# Editing an antibody Fv against BamE

The target was outer membrane protein assembly factor BamE from Ignavibacteria: MKVFFIAVLFLSVSLSAQNKITKQEYDSQYDSLLKAKETLLSQKEELKKEINLLEDKKEELEQKLQDCLPSFFIKKYGREIGNRIAAGRVWTGMTEEMLLDSYGKPDKVNRNKEKWGTFAQYYYGKIIFFFRDGKLIEWEEKK

Starting Fv, numbered sequentially along each chain: VH: QVQLQQSGPELVRPGVSVKISCKGSGYFFNRYYIHWVKQSHAESLEWIGVINPGNVNRNYNQKFKDKATMTVDISSSTAYLELARLTSEDSAIYYCARERKSPGDLAYWGQGTLVTVSS VL: DIVMTQTPKFLLVSAGDKVTITCKASQSVDDELTWYQQKPGQSPKLLIYYASLRHAGVPDRFTGSGYGTDFTFTISTVQAEDLAVYFCQQDYSDTLTFGGGTKVEIK

The predicted pose of the binder on its target:
């Protein structure tokens, strides 16, 4: 009975010791994590440089497009209107197609048909463009 | 060629308002953010805020929210900075600037607009 | 707001000297740090973005480094035309803030 009791106590202490991490194991795992962190920071830096190069290329292509767009819009709409569209300008009497060519896809378009005309509202963030029968009549900032 | 042309110098009395213009050319004005920066002296640059001309979203430096109003006129490719209730502390050079790309590295600057508030 | 502390405030150097300017942020801005040059009577000019990348047309003598809170700008061999005030700027937060500037004069 005493020998059996001592053996159980010894086994219990041995199992507790097996869960303990040594200082060397801790230091090794810590060093491995520091190296992993350094590697991930280096990869992040490389990715940021790559993203920046792609954004520079995008800006270069956008500038080339801006250099060509006056000719395209001049052929489509004439010199005066084409240049206004290429500058991102708006004016009373501008068509819906002209707005889309300059501003791209709106957030929302509302349309309603009345006896006295067809109306549309184009939403771009806080700007609302008001059209009557396909012609811009007014724009305003949404409150 | 991207250019930002600002309005000329302003000499004003305390308590009035002033409105500074910044005309963008050589790019789609509606596709790039415009920032406003105050320079009180050679070693003091303060960011006032930013406006997106394509949707009129704004972000103000909290310090300037009650002083400055940023607007755009998309019919003329022009951004505006209005400064209210001017004091001598508002005497400065005010710059408009466009980002190189989004976000926040200001590659294109206007020539600056000197605002002098006289007593 | 993130405070940008720039040192030194003033440097008087000879042509050919190395110039070193330090910018410290009050909290981490990662690599979202930009350096500008402003010559007398001119608007600021972008030199360095993302802490270390030179803008197009900027000479090789201008370099930047750093990450987090501590950033360094260096002119390896200063020239007479480098007389200017230099600014750091962070855009990590929603409010852009500038350093106090470093005036570089050439003897």
């Amino acid at each position: 009975m005493k020998v059996f009791f001592i053996a159980v106590l010894f086994l219990s202490v041995s199992l507790s010791a097996q869960n303990k991490i040594t200082k060397q194991e801790y230091d090794s795992q810590y060093d491995s994590l520091l190296k992993a962190k350094e590697t991930l920071l280096s990869q992040k830096e490389e990715l940021k440089k790559e993203i920046n190069l792609l954004e520079d290329k995008k800006e270069e292509l956008e500038q080339k497009l801006q250099d060509c767009l006056p000719s395209f819009f001049i052929k489509k709409y004439g010199r005066e209107i084409g240049n206004r569209i290429a500058a991102g300008r708006v004016w009373t009497g501008m068509t819906e197609e002209m707005l889309l060519d300059s501003y791209g896809k709106p957030d929302k378009v509302n349309r309603n048909k009345e006896k006295w005309g067809t109306f549309a509202q184009y939403y771009y963030g806080k700007i609302i463009f008001f059209f009557r029968d396909g012609k811009l009549i007014e724009w305003e900032e949404k409150k | 060629q991207v250019q930002l042309q600002q309005s000329g110098p302003e000499l004003v009395r305390p308590g009035v308002s002033v409105k500074i213009s910044c005309k963008g050319s050589g790019y789609f004005f509606n596709r790039y953010y415009i920032h406003w920066v105050k320079q009180s002296h050679a070693e003091s640059l303060e960011w006032i805020g930013v406006i997106n001309p394509g949707n009129v979203n704004r972000n103000y430096n909290q310090k300037f929210k009650d002083k400055a109003t940023m607007t755009v006129d998309i019919s003329s490719s022009t951004a505006y900075l209005e400064l209210a209730r001017l004091t001598s502390e508002d005497s400065a050079i005010y710059y408009c600037a466009r980002e190189r790309k989004s976000p926040g590295d200001l590659a294109y600057w206007g020539q600056g607009t000197l605002v002098t508030v006289s007593s | 707001d993130i405070v940008m502390t720039q040192t030194p405030k003033f440097l008087l150097v000879s042509a050919g000297d190395k110039v070193t300017i330090t910018c410290k942020a009050s909290q981490s801005v990662d690599d979202e740090l930009t350096w500008y040059q402003q010559k007398p009577g001119q608007s600021p000019k972008l030199l360095i973005y993302y802490a270390s990348l030179r803008h197009a047309g900027v000479p090789d003598r201008f370099t930047g480094s750093g990450y987090g809170t501590d950033f360094t700008f260096t002119i390896s061999t200063v020239q007479a035309e480098d007389l200017a005030v230099y600014f750091c700027q962070q855009d990590y937060s929603d409010t852009l803030t500038f350093g106090g500037g470093t005036k570089v004069e050439i003897k």

All structures and binding effects below were computed rather than measured.

## Round 1: VH N30F + VL Y49Q

VH N30F + VL Y49Q was predicted to be deleterious. In CDR-H1, N30 had hydrogen-bonded to the target's S102 backbone, while framework residue VL Y49 bonded to target D56. Phenylalanine cannot make such a side-chain bond, but the variant could not be placed reliably, leaving the cause open.

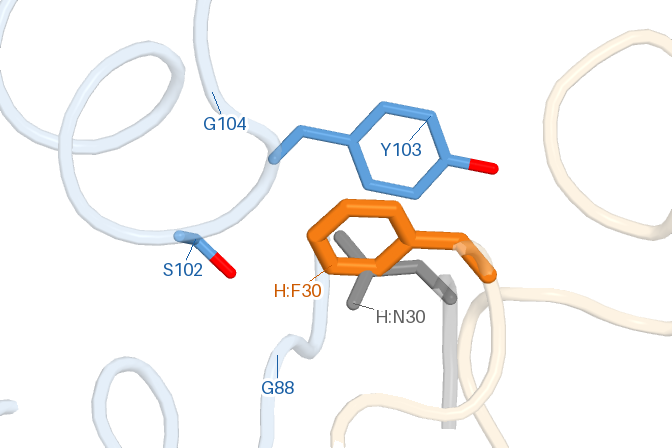
VH N30F near target S102 and Y103, with the old side chain gray, the new one orange and the target blue. Only one of the repeated predictions is pictured each time, with dashes for its possible hydrogen bonds; the text goes by what most predictions agree on, which may be fewer bonds.

## Round 2: VH N57E

The calculation favored VH N57E, which became the reference. In CDR-H2, asparagine had only grazed target K126, whereas glutamate packed against it, plausibly helped by greater reach and opposite charge. VH Y32 also gained a hydrogen bond to target Q66.

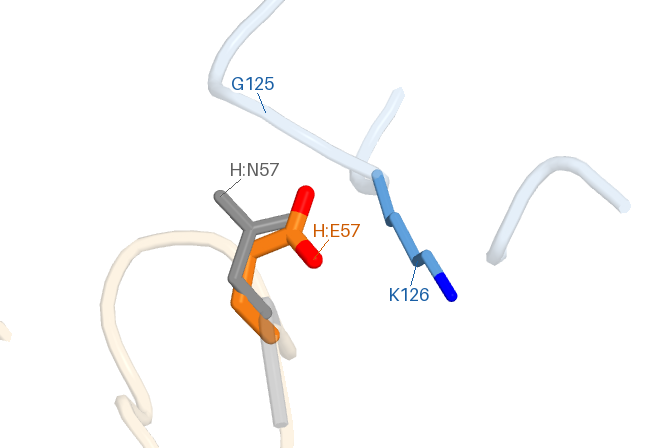
VH N57E beside target G125 and K126.

## Round 3: VH G54L + VH K101P

VH G54L + VH K101P was expected to hurt badly, and no dependable pose emerged. Leucine may have crowded target Y103, Y124 and I127, which G54 had skimmed. In CDR-H3, proline removed the charge that had paired K101 with target D56.

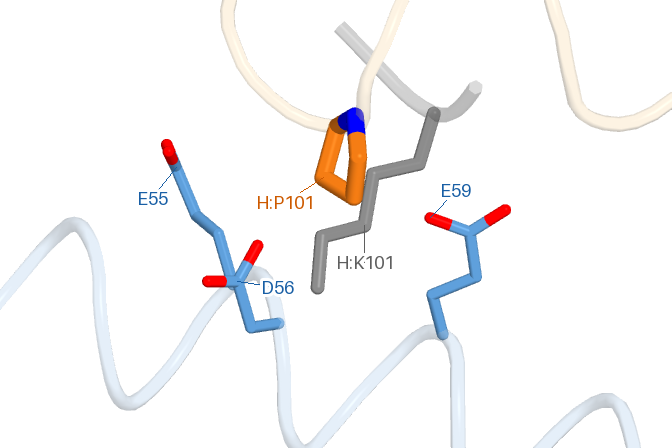
VH K101P near target E55, D56 and E59.

## Round 4: VH V56A + VL Y50S

VH V56A + VL Y50S was computed to be favorable and was carried forward. Alanine kept valine's packing against target I127 and E141. In CDR-L2, a backbone hydrogen bond to target K48 gave way to a faint touch on target N52. These contacts did not explain the gain.

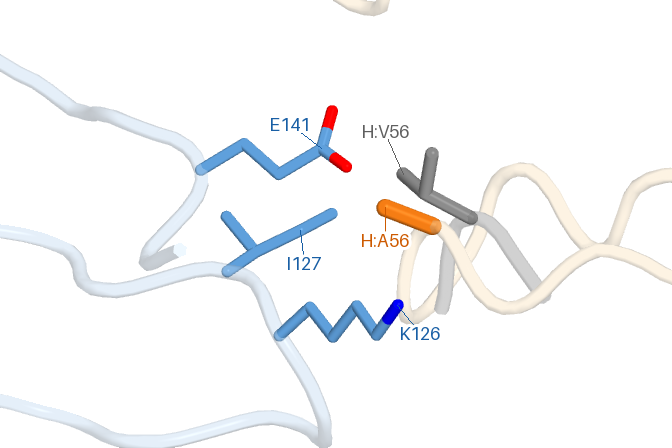
VH V56A beside target I127 and E141.

## Round 5: VH F28Y + VH G54A

The calculation strongly disfavored VH F28Y + VH G54A, and the pose was uncertain. F28 had rested on target L69, F73 and A86, a nonpolar patch that might resist a hydroxyl. Alternatively, position 54 may have lacked room for even a methyl group.

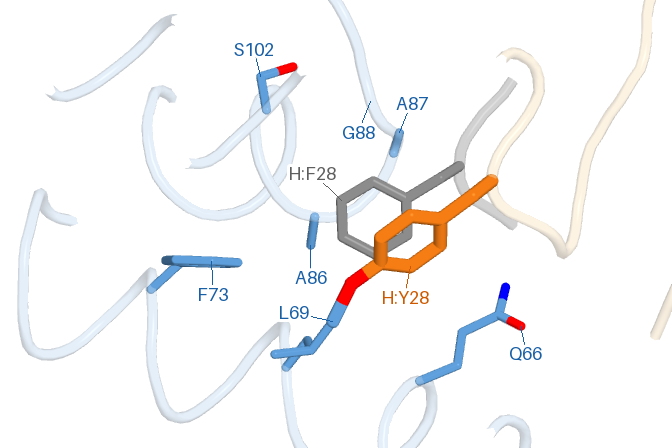
VH F28Y near target L69, F73 and A86.

## Round 6: VH R100N

VH R100N was expected to reduce affinity sharply. The CDR-H3 arginine had formed salt bridges with target D56 and E59, while the short, neutral asparagine scarcely reached E59. This acidic helix face appeared to need a long, positive partner.

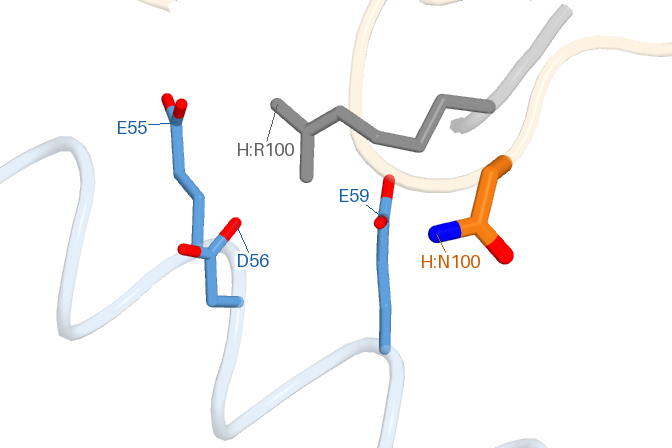
VH R100N facing target D56 and E59.

## Round 7: VH K101Y + VL Y49R

Predicted to be beneficial, VH K101Y + VL Y49R became the reference. Lysine had leaned on target E55; tyrosine packed on target E62 and bonded through its backbone to target E59. VL R49 turned a hydrogen bond with target D56 into a salt bridge. Together these apparently outweighed VL D31 losing its bridge to target K48.

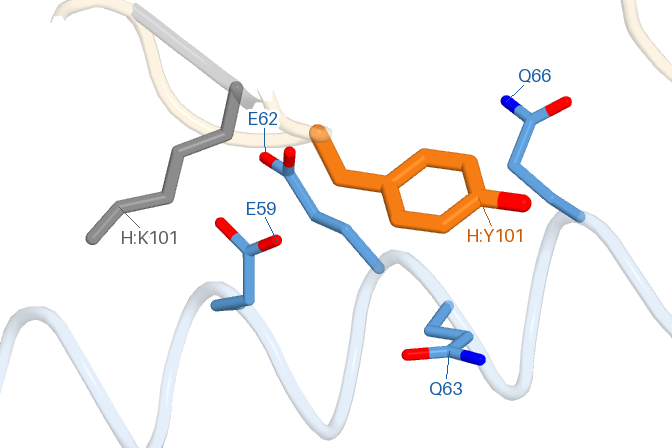
VH K101Y near target E59 and E62, with the old binder laid onto the new pose.

## Round 8: VH N30K

VH N30K was computed to be highly unfavorable. Lysine bonded to the backbone of target Y103 instead of S102 and stopped packing on target G88. Nearby, VH F28 lost packing and VH F29 lost its backbone bond to target A87. Despite new salt bridges elsewhere, the longer side chain seemed to unseat CDR-H1.

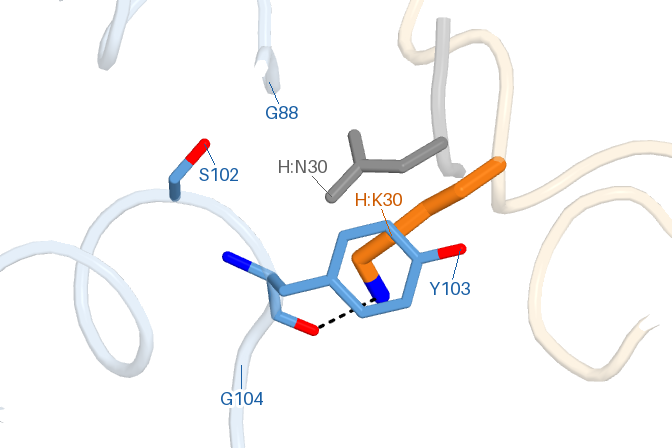
VH N30K among target G88, S102 and Y103.

## Round 9: VH F28S + VH A56L

VH F28S + VH A56L was expected to enhance affinity and was kept. Serine traded the ring's nonpolar packing for a backbone hydrogen bond to target Q66, and leucine offered more surface to target I127 and E141. Some hydrogen bonds vanished, but VH N30 and P53 gained bonds to target G88 and Y103, respectively, suggesting that the loops had resettled. Neither edit could be credited alone.

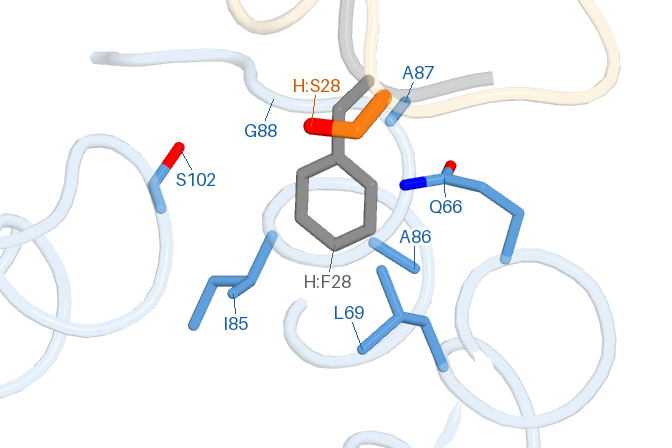
VH F28S near target Q66, L69 and A86.

## Round 10: VH N30T + VH E57I

A large loss of affinity was predicted for VH N30T + VH E57I, which had no trustworthy pose. Threonine may have been too short to copy asparagine's bonds to the target G88 and S102 backbones. Isoleucine also removed the negative charge beside target K126.

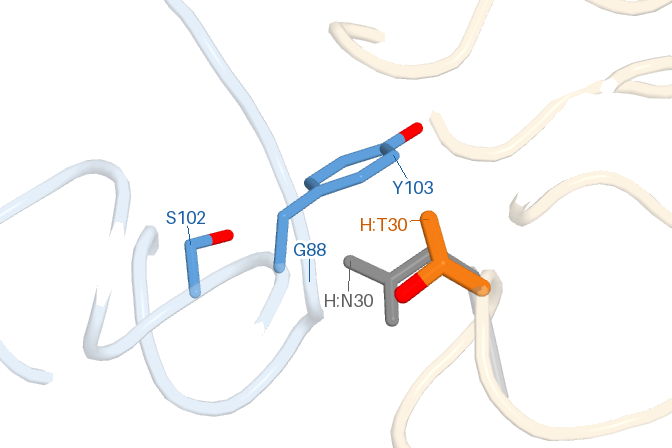
VH N30T near target G88, S102 and Y103, with the variant laid onto the earlier pose.

## Round 11: VH Y27W + VL D31K

VH Y27W + VL D31K was heavily disfavored by the calculation. Y27 had brushed target Q66, A86 and A87, and D31 in CDR-L1 had regained its salt bridge with target K48. The pose shifted, and neither replacement held a stable contact, possibly because of lysine facing lysine.

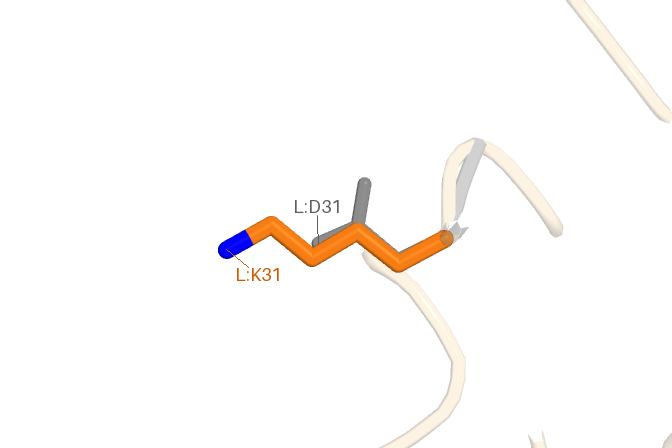
VL D31K, with the old binder laid onto the new pose.

## Round 12: VH L56Y

VH L56Y was predicted to be neutral, so leucine stayed. Tyrosine covered the same target residues, I127 and E141, suggesting room for varied sizes. Framework residue VH I74 recovered a backbone bond to target V90 but stopped packing on I127.

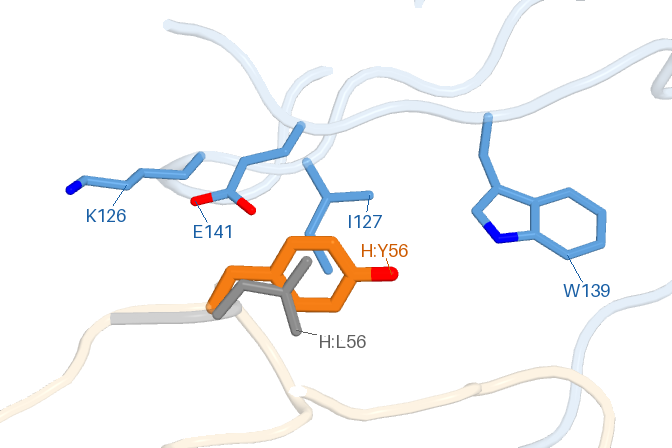
VH L56Y beside target I127 and E141.

## Round 13: VL R49Y + VL L53S

VL R49Y + VL L53S was expected to hurt considerably, and its placement was unreliable. Tyrosine could not reproduce arginine's salt bridges with target E55 and D56, and serine offered less surface than the leucine that had rested on target N52. Either loss could have mattered.

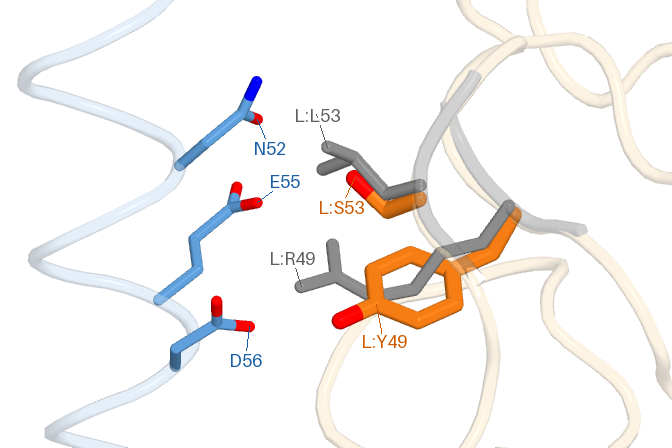
VL R49Y + VL L53S near target N52, E55 and D56, with the variant laid onto the earlier pose.

## Round 14: VH N30Y + VL S50G

VH N30Y + VL S50G was predicted to be severely deleterious. Tyrosine lay against target S102 and Y103 without asparagine's hydrogen bonds. VL position 50 made only marginal contact before and after, so the VH edit seemed the likelier cause.

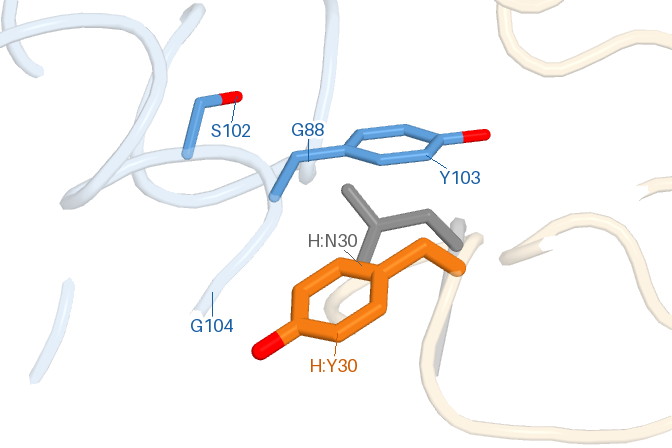
VH N30Y among target G88, S102 and Y103.

## Round 15: VL D31R

The calculation found VL D31R very unfavorable. Aspartate's packing and salt bridge with target K48 dwindled to a glancing contact, and VH Y101 lost contacts with target K58 and E59. This lone edit supported charge repulsion as an explanation for round 11 too.

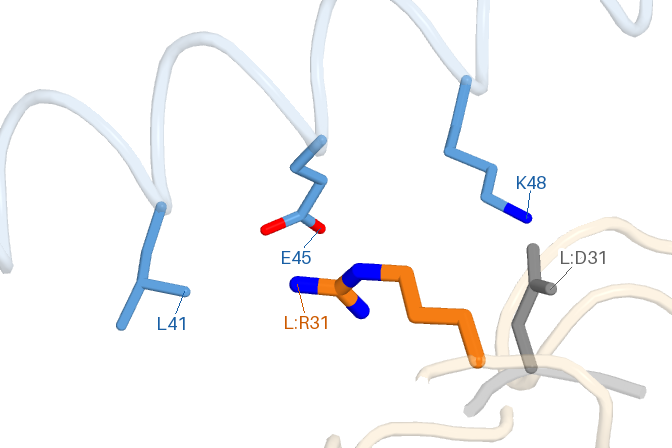
VL D31R near target E45 and K48.

## Round 16: VH L56R + VH R58G

VH L56R + VH R58G was expected to reduce affinity greatly. R56 took over the salt bridge to target E141 from R58, while G58 made no lasting contact. Moving the bridge evidently did not suffice, perhaps because R56 pressed against positive target K126 or glycine loosened CDR-H2.

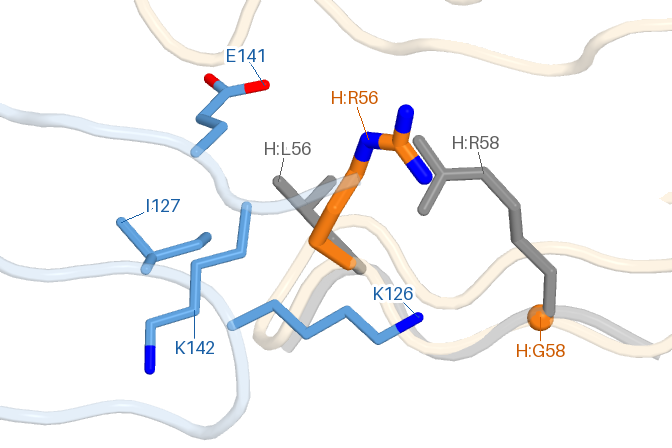
VH L56R + VH R58G near target K126, I127 and E141.

## Round 17: VH N55D + VL R49K

VH N55D + VL R49K was computed to be unfavorable. D55 kept the backbone bond to target K126, and VL K49 bridged to target D56 and E59 instead of E55 and D56. Both edits looked mild locally, but VH N30 and P53 lost their bonds to target G88 and Y103, which may explain the decline.

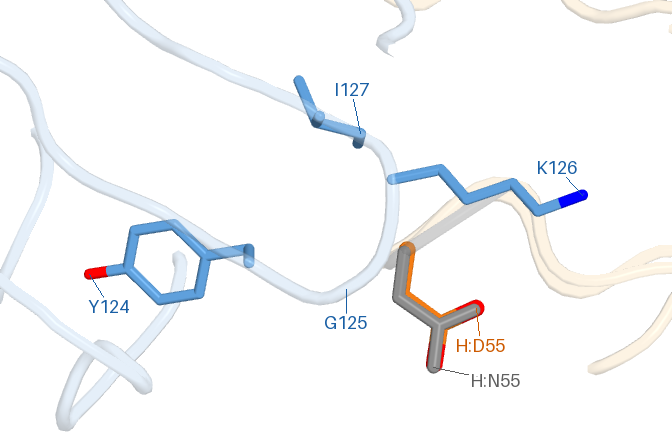
VH N55D beside target G125 and K126.

## The final design

The round 9 reference was best overall, with a confidently modelled interface and much stronger predicted binding than the start. It carried VH F28S + V56L + N57E + K101Y and VL Y49R + Y50S.

Final sequence: VH: QVQLQQSGPELVRPGVSVKISCKGSGYSFNRYYIHWVKQSHAESLEWIGVINPGNLERNYNQKFKDKATMTVDISSSTAYLELARLTSEDSAIYYCARERYSPGDLAYWGQGTLVTVSS VL: DIVMTQTPKFLLVSAGDKVTITCKASQSVDDELTWYQQKPGQSPKLLIRSASLRHAGVPDRFTGSGYGTDFTFTISTVQAEDLAVYFCQQDYSDTLTFGGGTKVEIK

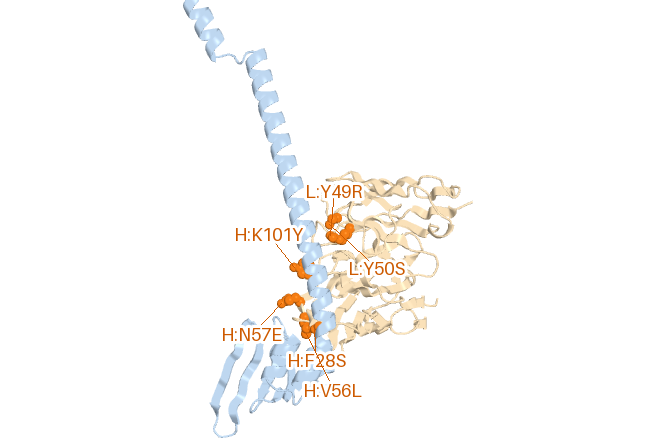
The final complex, with the target pale blue, the binder pale orange and the side chains that differ from the start as orange spheres.

## What the target wants

The predictions favor complementary charges along the target's long helix: arginines at VH 100 and VL 49 for target E55 and D56, and aspartate at VL 31 for target K48. VH Y101 lay along the same helix, although its benefit was never isolated.

At the target's G88 and S102 backbones, they favor the compact amide of VH N30; every variant replacing it fared worse. Around the target's strands, they favor glutamate at VH 57 beside K126 and an uncharged residue such as leucine or tyrosine at VH 56 over I127. VH R58 paired with target E141, and the untested VH I74 supplied nonpolar packing against target V90, F129 and W139.

The clearest things to avoid are a positive charge at VL 31, a short neutral residue at VH 100 and replacement of VH N30. Keeping VH G54 also looks prudent, though it was only changed alongside other edits.